Editing a Minibinder Against a PemK Family Protein

An aspartate stood out among the largely nonpolar strand residues of the binding site on this target, a PemK family protein from Synechococcales.

Target sequence: MLQRFDVVLVPFPFVDGDQVKARPAIVLAVGERHGDVLLMFVSSRIDSPLVWDELDLPLKEAGFEQTGLKVSSRARITRLVTLSKSHVKRRIGHLPKTMQKRLRELIIAVLAGT

Starting binder, 70 residues: DEEEREEEKKVIAGLIFLLFFQYVSTAKKLKKIIQNGDDYDDDKLIFLFYQLRSTMHYMEYFSRKYEKLS

Backbone model:
Amino acid sequence: MLQRFDVVLVPFPFVDGDQVKARPAIVLAVGERHGDVLLMFVSSRIDSPLVWDELDLPLKEAGFEQTGLKVSSRARITRLVTLSKSHVKRRIGHLPKTMQKRLRELIIAVLAGT
Amino acid sequence: DEEEREEEKKVIAGLIFLLFFQYVSTAKKLKKIIQNGDDYDDDKLIFLFYQLRSTMHYMEYFSRKYEKLS
């Protein structure tokens, strides 16, 4: 049963090229009935300076192993996607409380930034 | 508890704003596809329409949750 802050694998929906590959995503909400899941994609691309809408997921942070991710990663709160729950391949982990706190703070801060 | 309720209201408000931003972005992608006219993929169009519908559903869902916490 999926819940907010779970980390899941989902198919990559036609963003870069034609190959369907599983990508990690963070669950923000789950619909009750045939429910869509509201997701935020995770990327391993961390080579640029952190920008205002990025959640940092560093490998060395305490509790990182709970995420099920293998490398330092980022997620952007301005890049949301919804998918049918049936497209979730599996849950690989859950955000530790420190990452949950930072994610909530980023979401709240958006009200001040624009 | 009262502090947790107020924090959740703020998170919900932020999510509604982000969903609105996502809705506008998706609509702009659809507009570009229609204006270009020549090269569209039916699966991509169906996915984008699904995104529009689903983001509107979540905005309504979170609006009701916000009201219940108020």
């Amino acid at each position: 049963m999926l819940q907010r802050f779970d980390v899941v694998l989902v198919p990559f929906p036609f963003v870069d090229g034609d190959q369907v590959k599983a990508r990690p995503a963070i669950v923000l909400a789950v619909g009750e009935r045939h429910g869509d899941v509201l997701l935020m994609f995770v990327s391993s691309r961390i080579d640029s300076p952190l920008v205002w809408d990025e959640l940092d997921l560093p490998l060395k942070e305490a509790g990182f192993e709970q995420t099920g991710l293998k490398v330092s990663s980022r997620a952007r709160i301005t890049r949301l996607v919804t998918l049918s729950k049936s497209h979730v391949k599996r849950r690989i982990g859950h955000l530790p409380k420190t990452m949950q706190k930072r994610l909530r703070e980023l979401i709240i801060a958006v009200l001040a930034g624009t | 508890d009262e502090e947790e309720r107020e924090e959740e209201k703020k998170v919900i408000a932020g999510l509604i704003f982000l969903l609105f931003f996502q809705y506008v972005s998706t609509a702009k992608k659809l507009k570009k596809i229609i204006q270009n006219g020549d090269d569209y993929d039916d699966d991509k169009l169906i996915f984008l329409f699904y995104q529009l519908r689903s983001t509107m559903h979540y905005m309504e869902y979170f609006s009701r949750k916000y009201e219940k916490l108020s």

That aspartate, Asp36, accepted hydrogen bonds from Tyr50 and Ser54 in the binder's second helix. The first helix lay against target Ile107, Ile108 and Val110. All structures and effects here were computed, and none was confirmed by experiment. Each mutant was built on the best design so far, called the baseline.

1. H57N+Y61E — predicted call: better. Neither original residue had steadily engaged the target. From the second helix, Asn57 now rested against target His34, while Glu61 hydrogen-bonded to His34 and the backbone of Glu32. These loop contacts apparently outweighed the repulsion between the glutamates, and both edits entered the baseline.

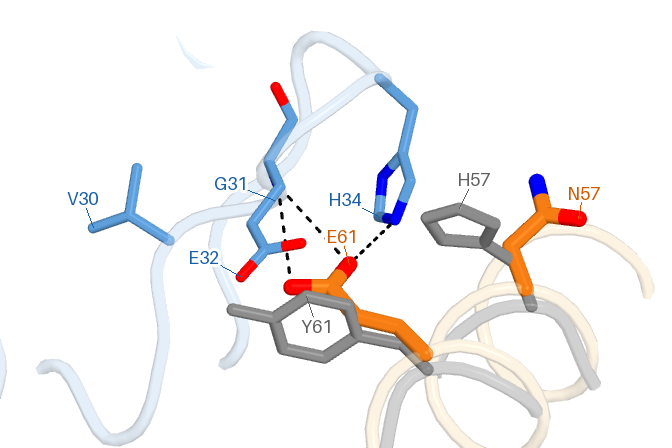
H57N+Y61E, with old side chains in gray, new ones in orange, and target Val30, Gly31, Glu32 and His34 in blue. Throughout, dashed lines are the polar contacts of just the one model drawn; the text follows the consensus of the predictions, so the two can differ.

2. The binder with E7Q+E8D+V11Y+S54R was expected to bind far less avidly than the baseline. Asp8 kept the salt bridge to target Arg4, and Tyr11 reached additional residues, but Gln7 lost the bridge to Arg104. Arg54 paired with target Asp36, while the hydrogen bonds from Ser54 and Tyr50 to that aspartate disappeared, suggesting that the long side chain disrupted a compact polar network.

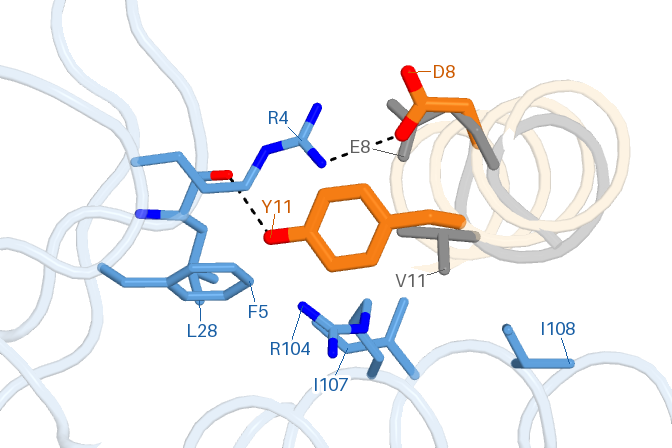
V11Y and E8D near target Arg4, Phe5, Leu28 and Arg104.

3. Adding E7F+G14P+D43E+F47W made predicted binding much weaker. Phe7 gave up the salt bridge to target Arg104, Trp47 traded target Phe14 for Leu83, and Glu43 made no lasting contact. Pro14 met target Ile107, Ile108 and Leu111, but proline lacks a backbone amide hydrogen and may have strained the first helix.

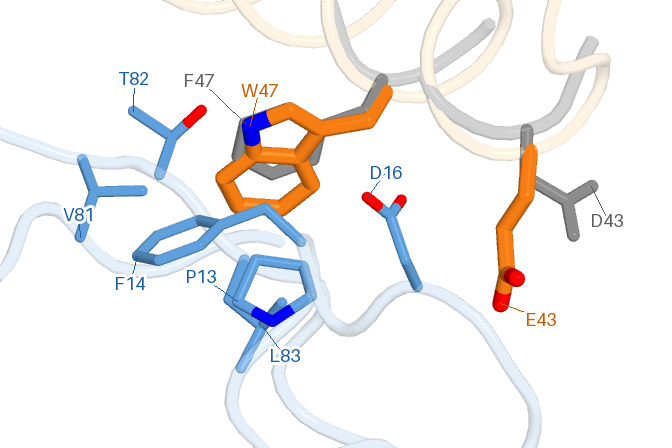
F47W and D43E with target Pro13, Phe14, Val81 and Leu83.

4. The thing to know about F17A+F62D was that it greatly weakened the modelled interaction. Phe17 had covered target Val110, which alanine only grazed. Phe62 had lain against target Ala29 and Leu38, and aspartate held neither. Uncovering these nonpolar patches was the likely cost.

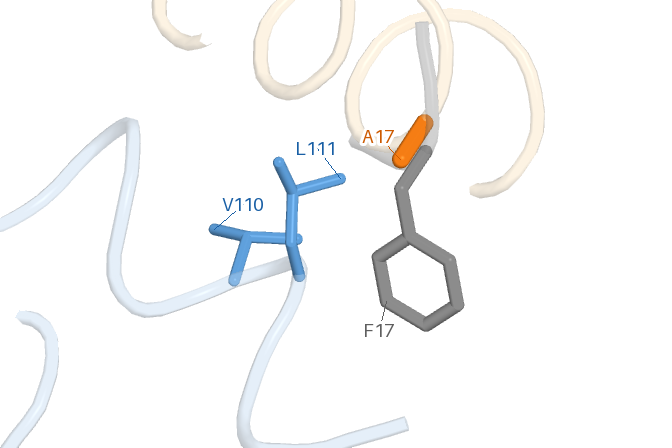
F17A beside target Val110 and Leu111.

5. Versus the baseline, E7P+A13V+F17G+S54Q was predicted to be the weaker binder. The first-helix edits gave up contacts with target Arg104, Leu111 and Val110, and both proline and glycine tend to destabilize helices. Gln54 still touched target Asp36 and Thr82, but without the shorter serine's hydrogen bonds.

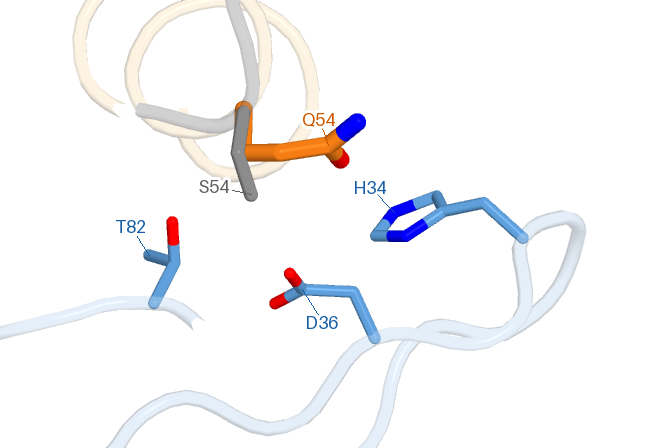
S54Q with target His34, Asp36 and Thr82.

6. For D43R+Y50H+Q51N+E61R, the computed call was far worse. His50 lost tyrosine's hydrogen bonds to target Asp36 and Ser84, and Asn51 lost glutamine's to Thr82, plausibly because both replacements were too short. Arg61 no longer bonded to target Glu32 or His34, and Arg43 stayed out of the interface.

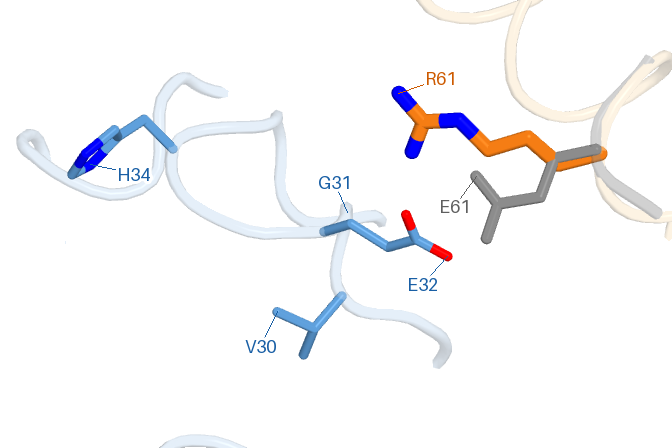
E61R beside target Gly31, Glu32 and His34.

7. The E7T+Y58H mutant was expected to bind about as avidly as the baseline, which stayed in place. His58 dropped tyrosine's hydrogen bonds to the target backbone but still sat against Ala29, Asp36 and Leu38. Thr7 lost the salt bridge to target Arg104. Neither the bonds nor the bridge seemed essential, unless one edit offset the other.

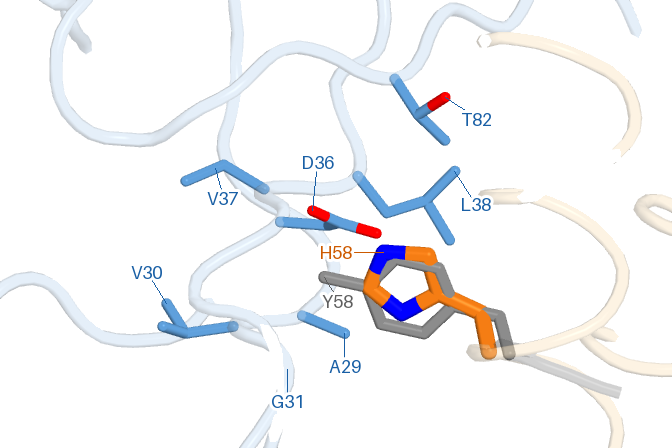
Y58H among target Ala29, Gly31, Asp36 and Leu38.

8. Adding E7A+E8K was predicted to make binding much weaker. The salt bridges to target Arg104 and Arg4 both vanished. Since mutant 7 had tolerated losing the former, suspicion fell on Lys8, which put a positive charge where Arg4 had found a negative partner.

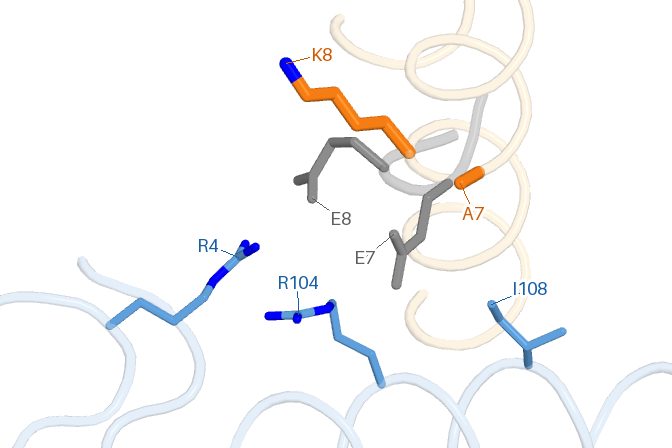
E7A+E8K with target Arg4, Arg104 and Ile108.

9. E7M+F21L+F47I+Y58H weakened the computed interaction. The changes at binder positions 7 and 58 resembled those in mutant 7, and Phe21 had only brushed target Thr78. That pointed tentatively to Ile47, which lost the aromatic ring's hold on target Pro13, Phe14 and Val81.

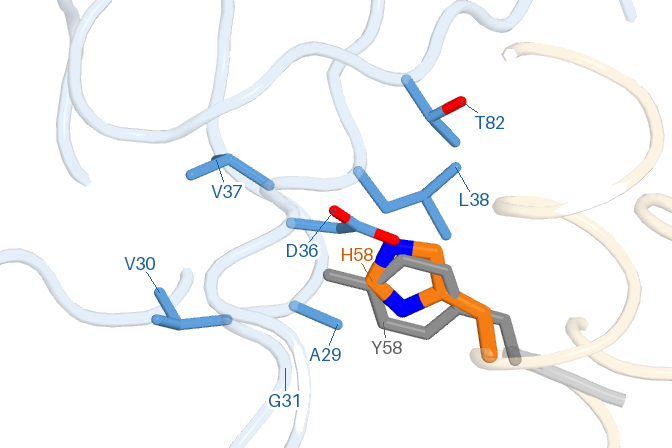
Y58H with target Asp36, Val37, Leu38 and Thr82.

10. Against the baseline, E7M+E61H was modelled as the weaker binder. Met7 could not form a salt bridge with target Arg104, and His61 let go of Glu32 and His34. The latter loss probably mattered more, since histidine, like tyrosine and arginine at this position, failed to reproduce glutamate's hydrogen bonds.

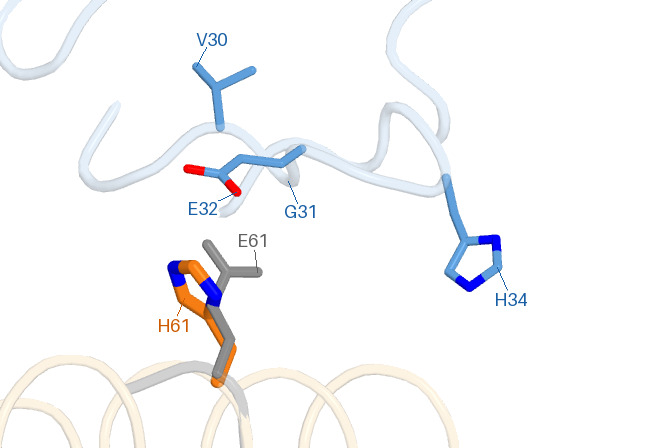
E61H near target Gly31, Glu32 and His34.

11. L19A+K44Y+Y58H+K65T — predicted call: no real difference, so the baseline stood. Ala19 withdrew from target Leu38, Thr65 lost a salt bridge to Glu32, and His58 again covered less of the target than tyrosine. Tyr44 settled against target Phe14, an aromatic pairing that may have compensated.

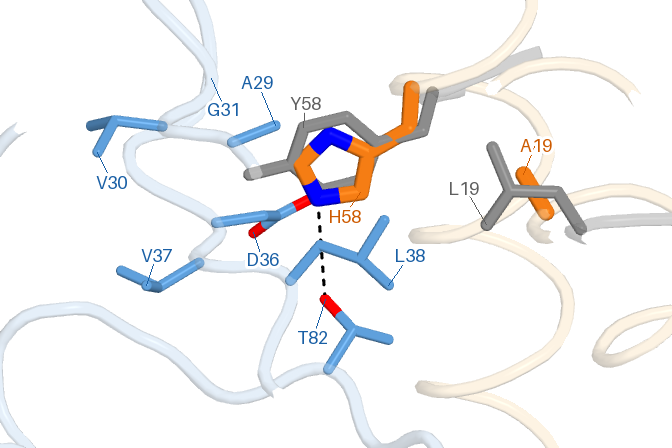
Y58H and L19A with target Asp36, Leu38 and Thr82.

12. With L18G+E61L, the binder was expected to hold the target far less avidly. Leu18 had nestled among target Ile77, Thr78, Ile107 and Val110, a mostly hydrophobic hollow that glycine could not fill. The Leu61 side chain could not hydrogen-bond to target Glu32 or His34. Both losses probably contributed.

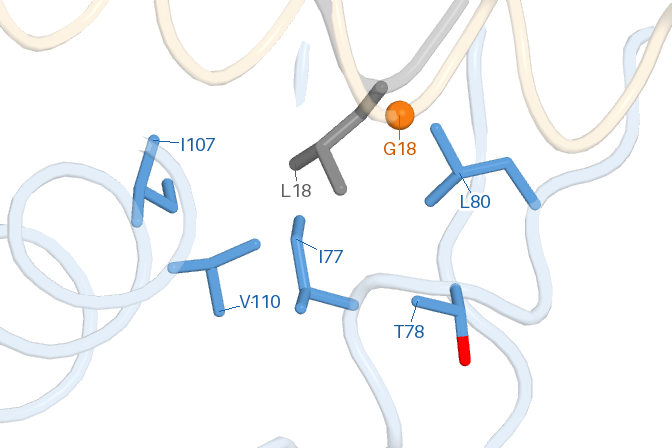
L18G amid target Ile77, Thr78, Leu80, Ile107 and Val110.

13. Adding F17I+K31E+T55L+Y58H made predicted binding tighter. Ile17 preserved the nonpolar contact with target Val110, and binder Glu31 lay outside the interface. Leu55 newly leaned on target Thr82, to which His58 now hydrogen-bonded. Earlier Y58H mutants had brought no gain, so the benefit may have come from the combined fit around Thr82. All four edits joined the baseline.

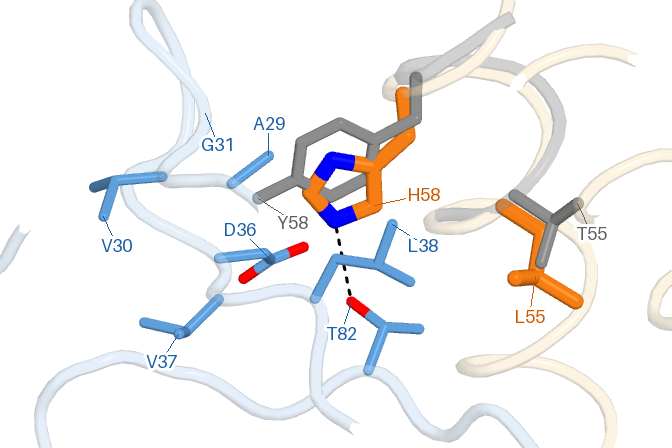
Y58H and T55L near target Asp36, Val37, Leu38 and Thr82.

14. The main point about L18F+F47L was that it sharply weakened the modelled interaction. Phe18 kept leucine's target partners and added Leu80, while Leu47 kept target Phe14 but lost Leu83. The contacts alone did not explain so large a drop, though the ring at position 18 may have crowded its hollow.

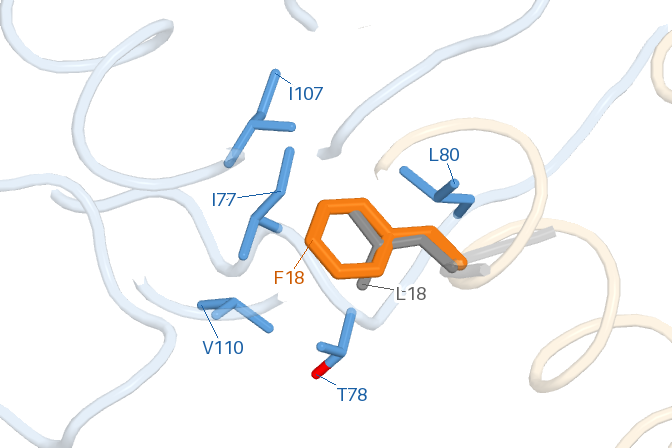
L18F among target Ile77, Thr78, Leu80, Ile107 and Val110.

15. Versus the baseline, A13M+L18R+D43E+F62R was predicted to be much the weaker binder. It could not be placed reliably on the target, so its contacts were unknown. Arginines had replaced Leu18 and Phe62, both of which faced mostly nonpolar surface, and burying charge there was presumably costly.

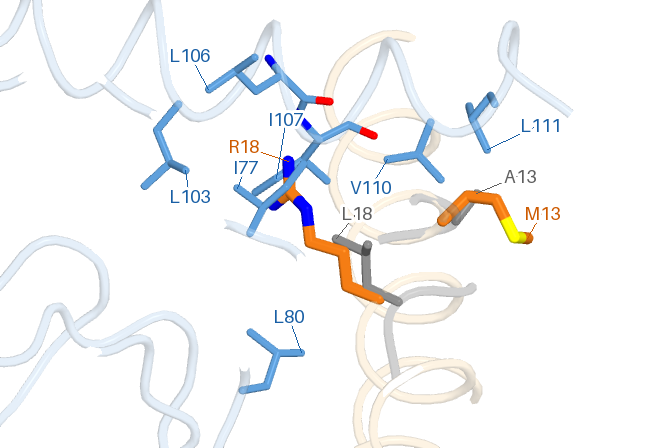
L18R and A13M, overlaid on the earlier design's pose, with target Ile77, Ile107, Val110 and Leu111.

16. For K10L+Q35K, the computed call was essentially no difference, and neither edit was kept. Leu10 touched target Ile108 and Leu111 as lysine had, suggesting that lysine's hydrocarbon stem already sufficed. Binder position 35 had no stable partner before or after.

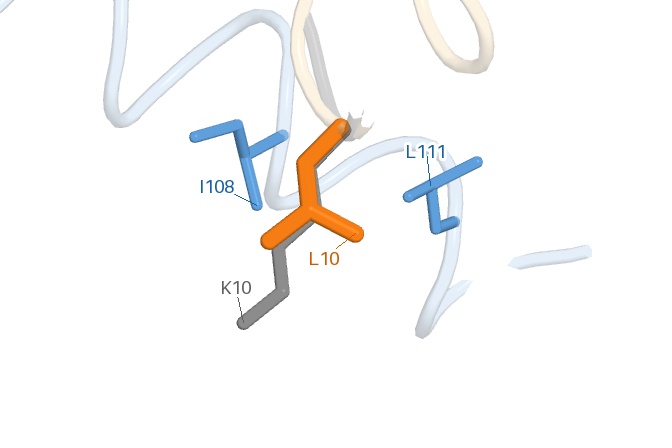
K10L beside target Ile108 and Leu111.

17. The K10L+D42P mutant was expected to bind about as avidly as the baseline. Leu10 again matched lysine's contacts with target Ile108 and Leu111, while position 42, early in the binder's second helix, remained outside the interface. The baseline was retained.

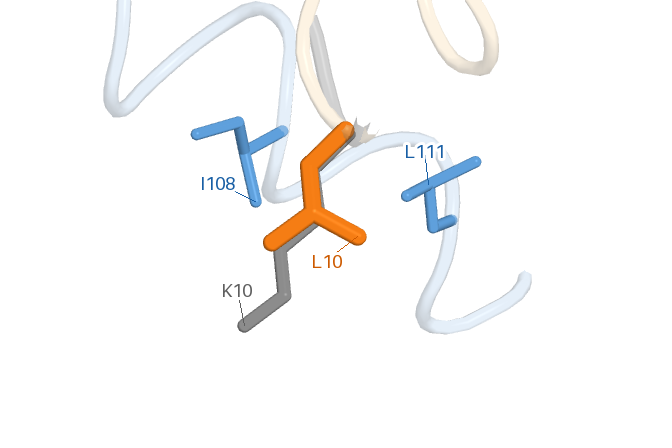
K10L with target Ile108 and Leu111.

The best design was mutant 13, which carried F17I+K31E+T55L+H57N+Y58H+Y61E relative to the start. It was predicted to bind far better than the starting binder, with a confidently modelled interface.

Final binder: DEEEREEEKKVIAGLIILLFFQYVSTAKKLEKIIQNGDDYDDDKLIFLFYQLRSLMNHMEEFSRKYEKLS

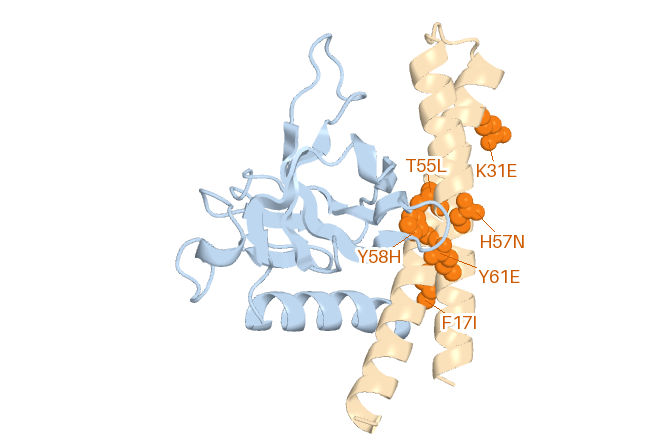
The final complex, with the target in pale blue, the binder in pale orange, and side chains that differ from the start as orange spheres.

Because edits always came in groups, the preferences at single positions remained inferences. On the binder's first helix, the predictions favored leucine at 18 between target Ile77 and Ile107, a sizeable hydrophobe at 17 over Val110, and an acid at 8 facing Arg4. Position 10 accepted lysine or leucine.

On the second helix, they favored Tyr50, Gln51 and a small Ser54 for hydrogen bonding around target Asp36 and Thr82, with Leu55 and His58 alongside. Asn57 and Glu61 suited the target loop from Glu32 to His34, and phenylalanines at 47 and 62 covered the flanking nonpolar patches. The predictions argued against charge at binder positions 18 or 62, lysine at 8, long side chains at 54, loss of Glu61, and new prolines or glycines along the first helix's binding face.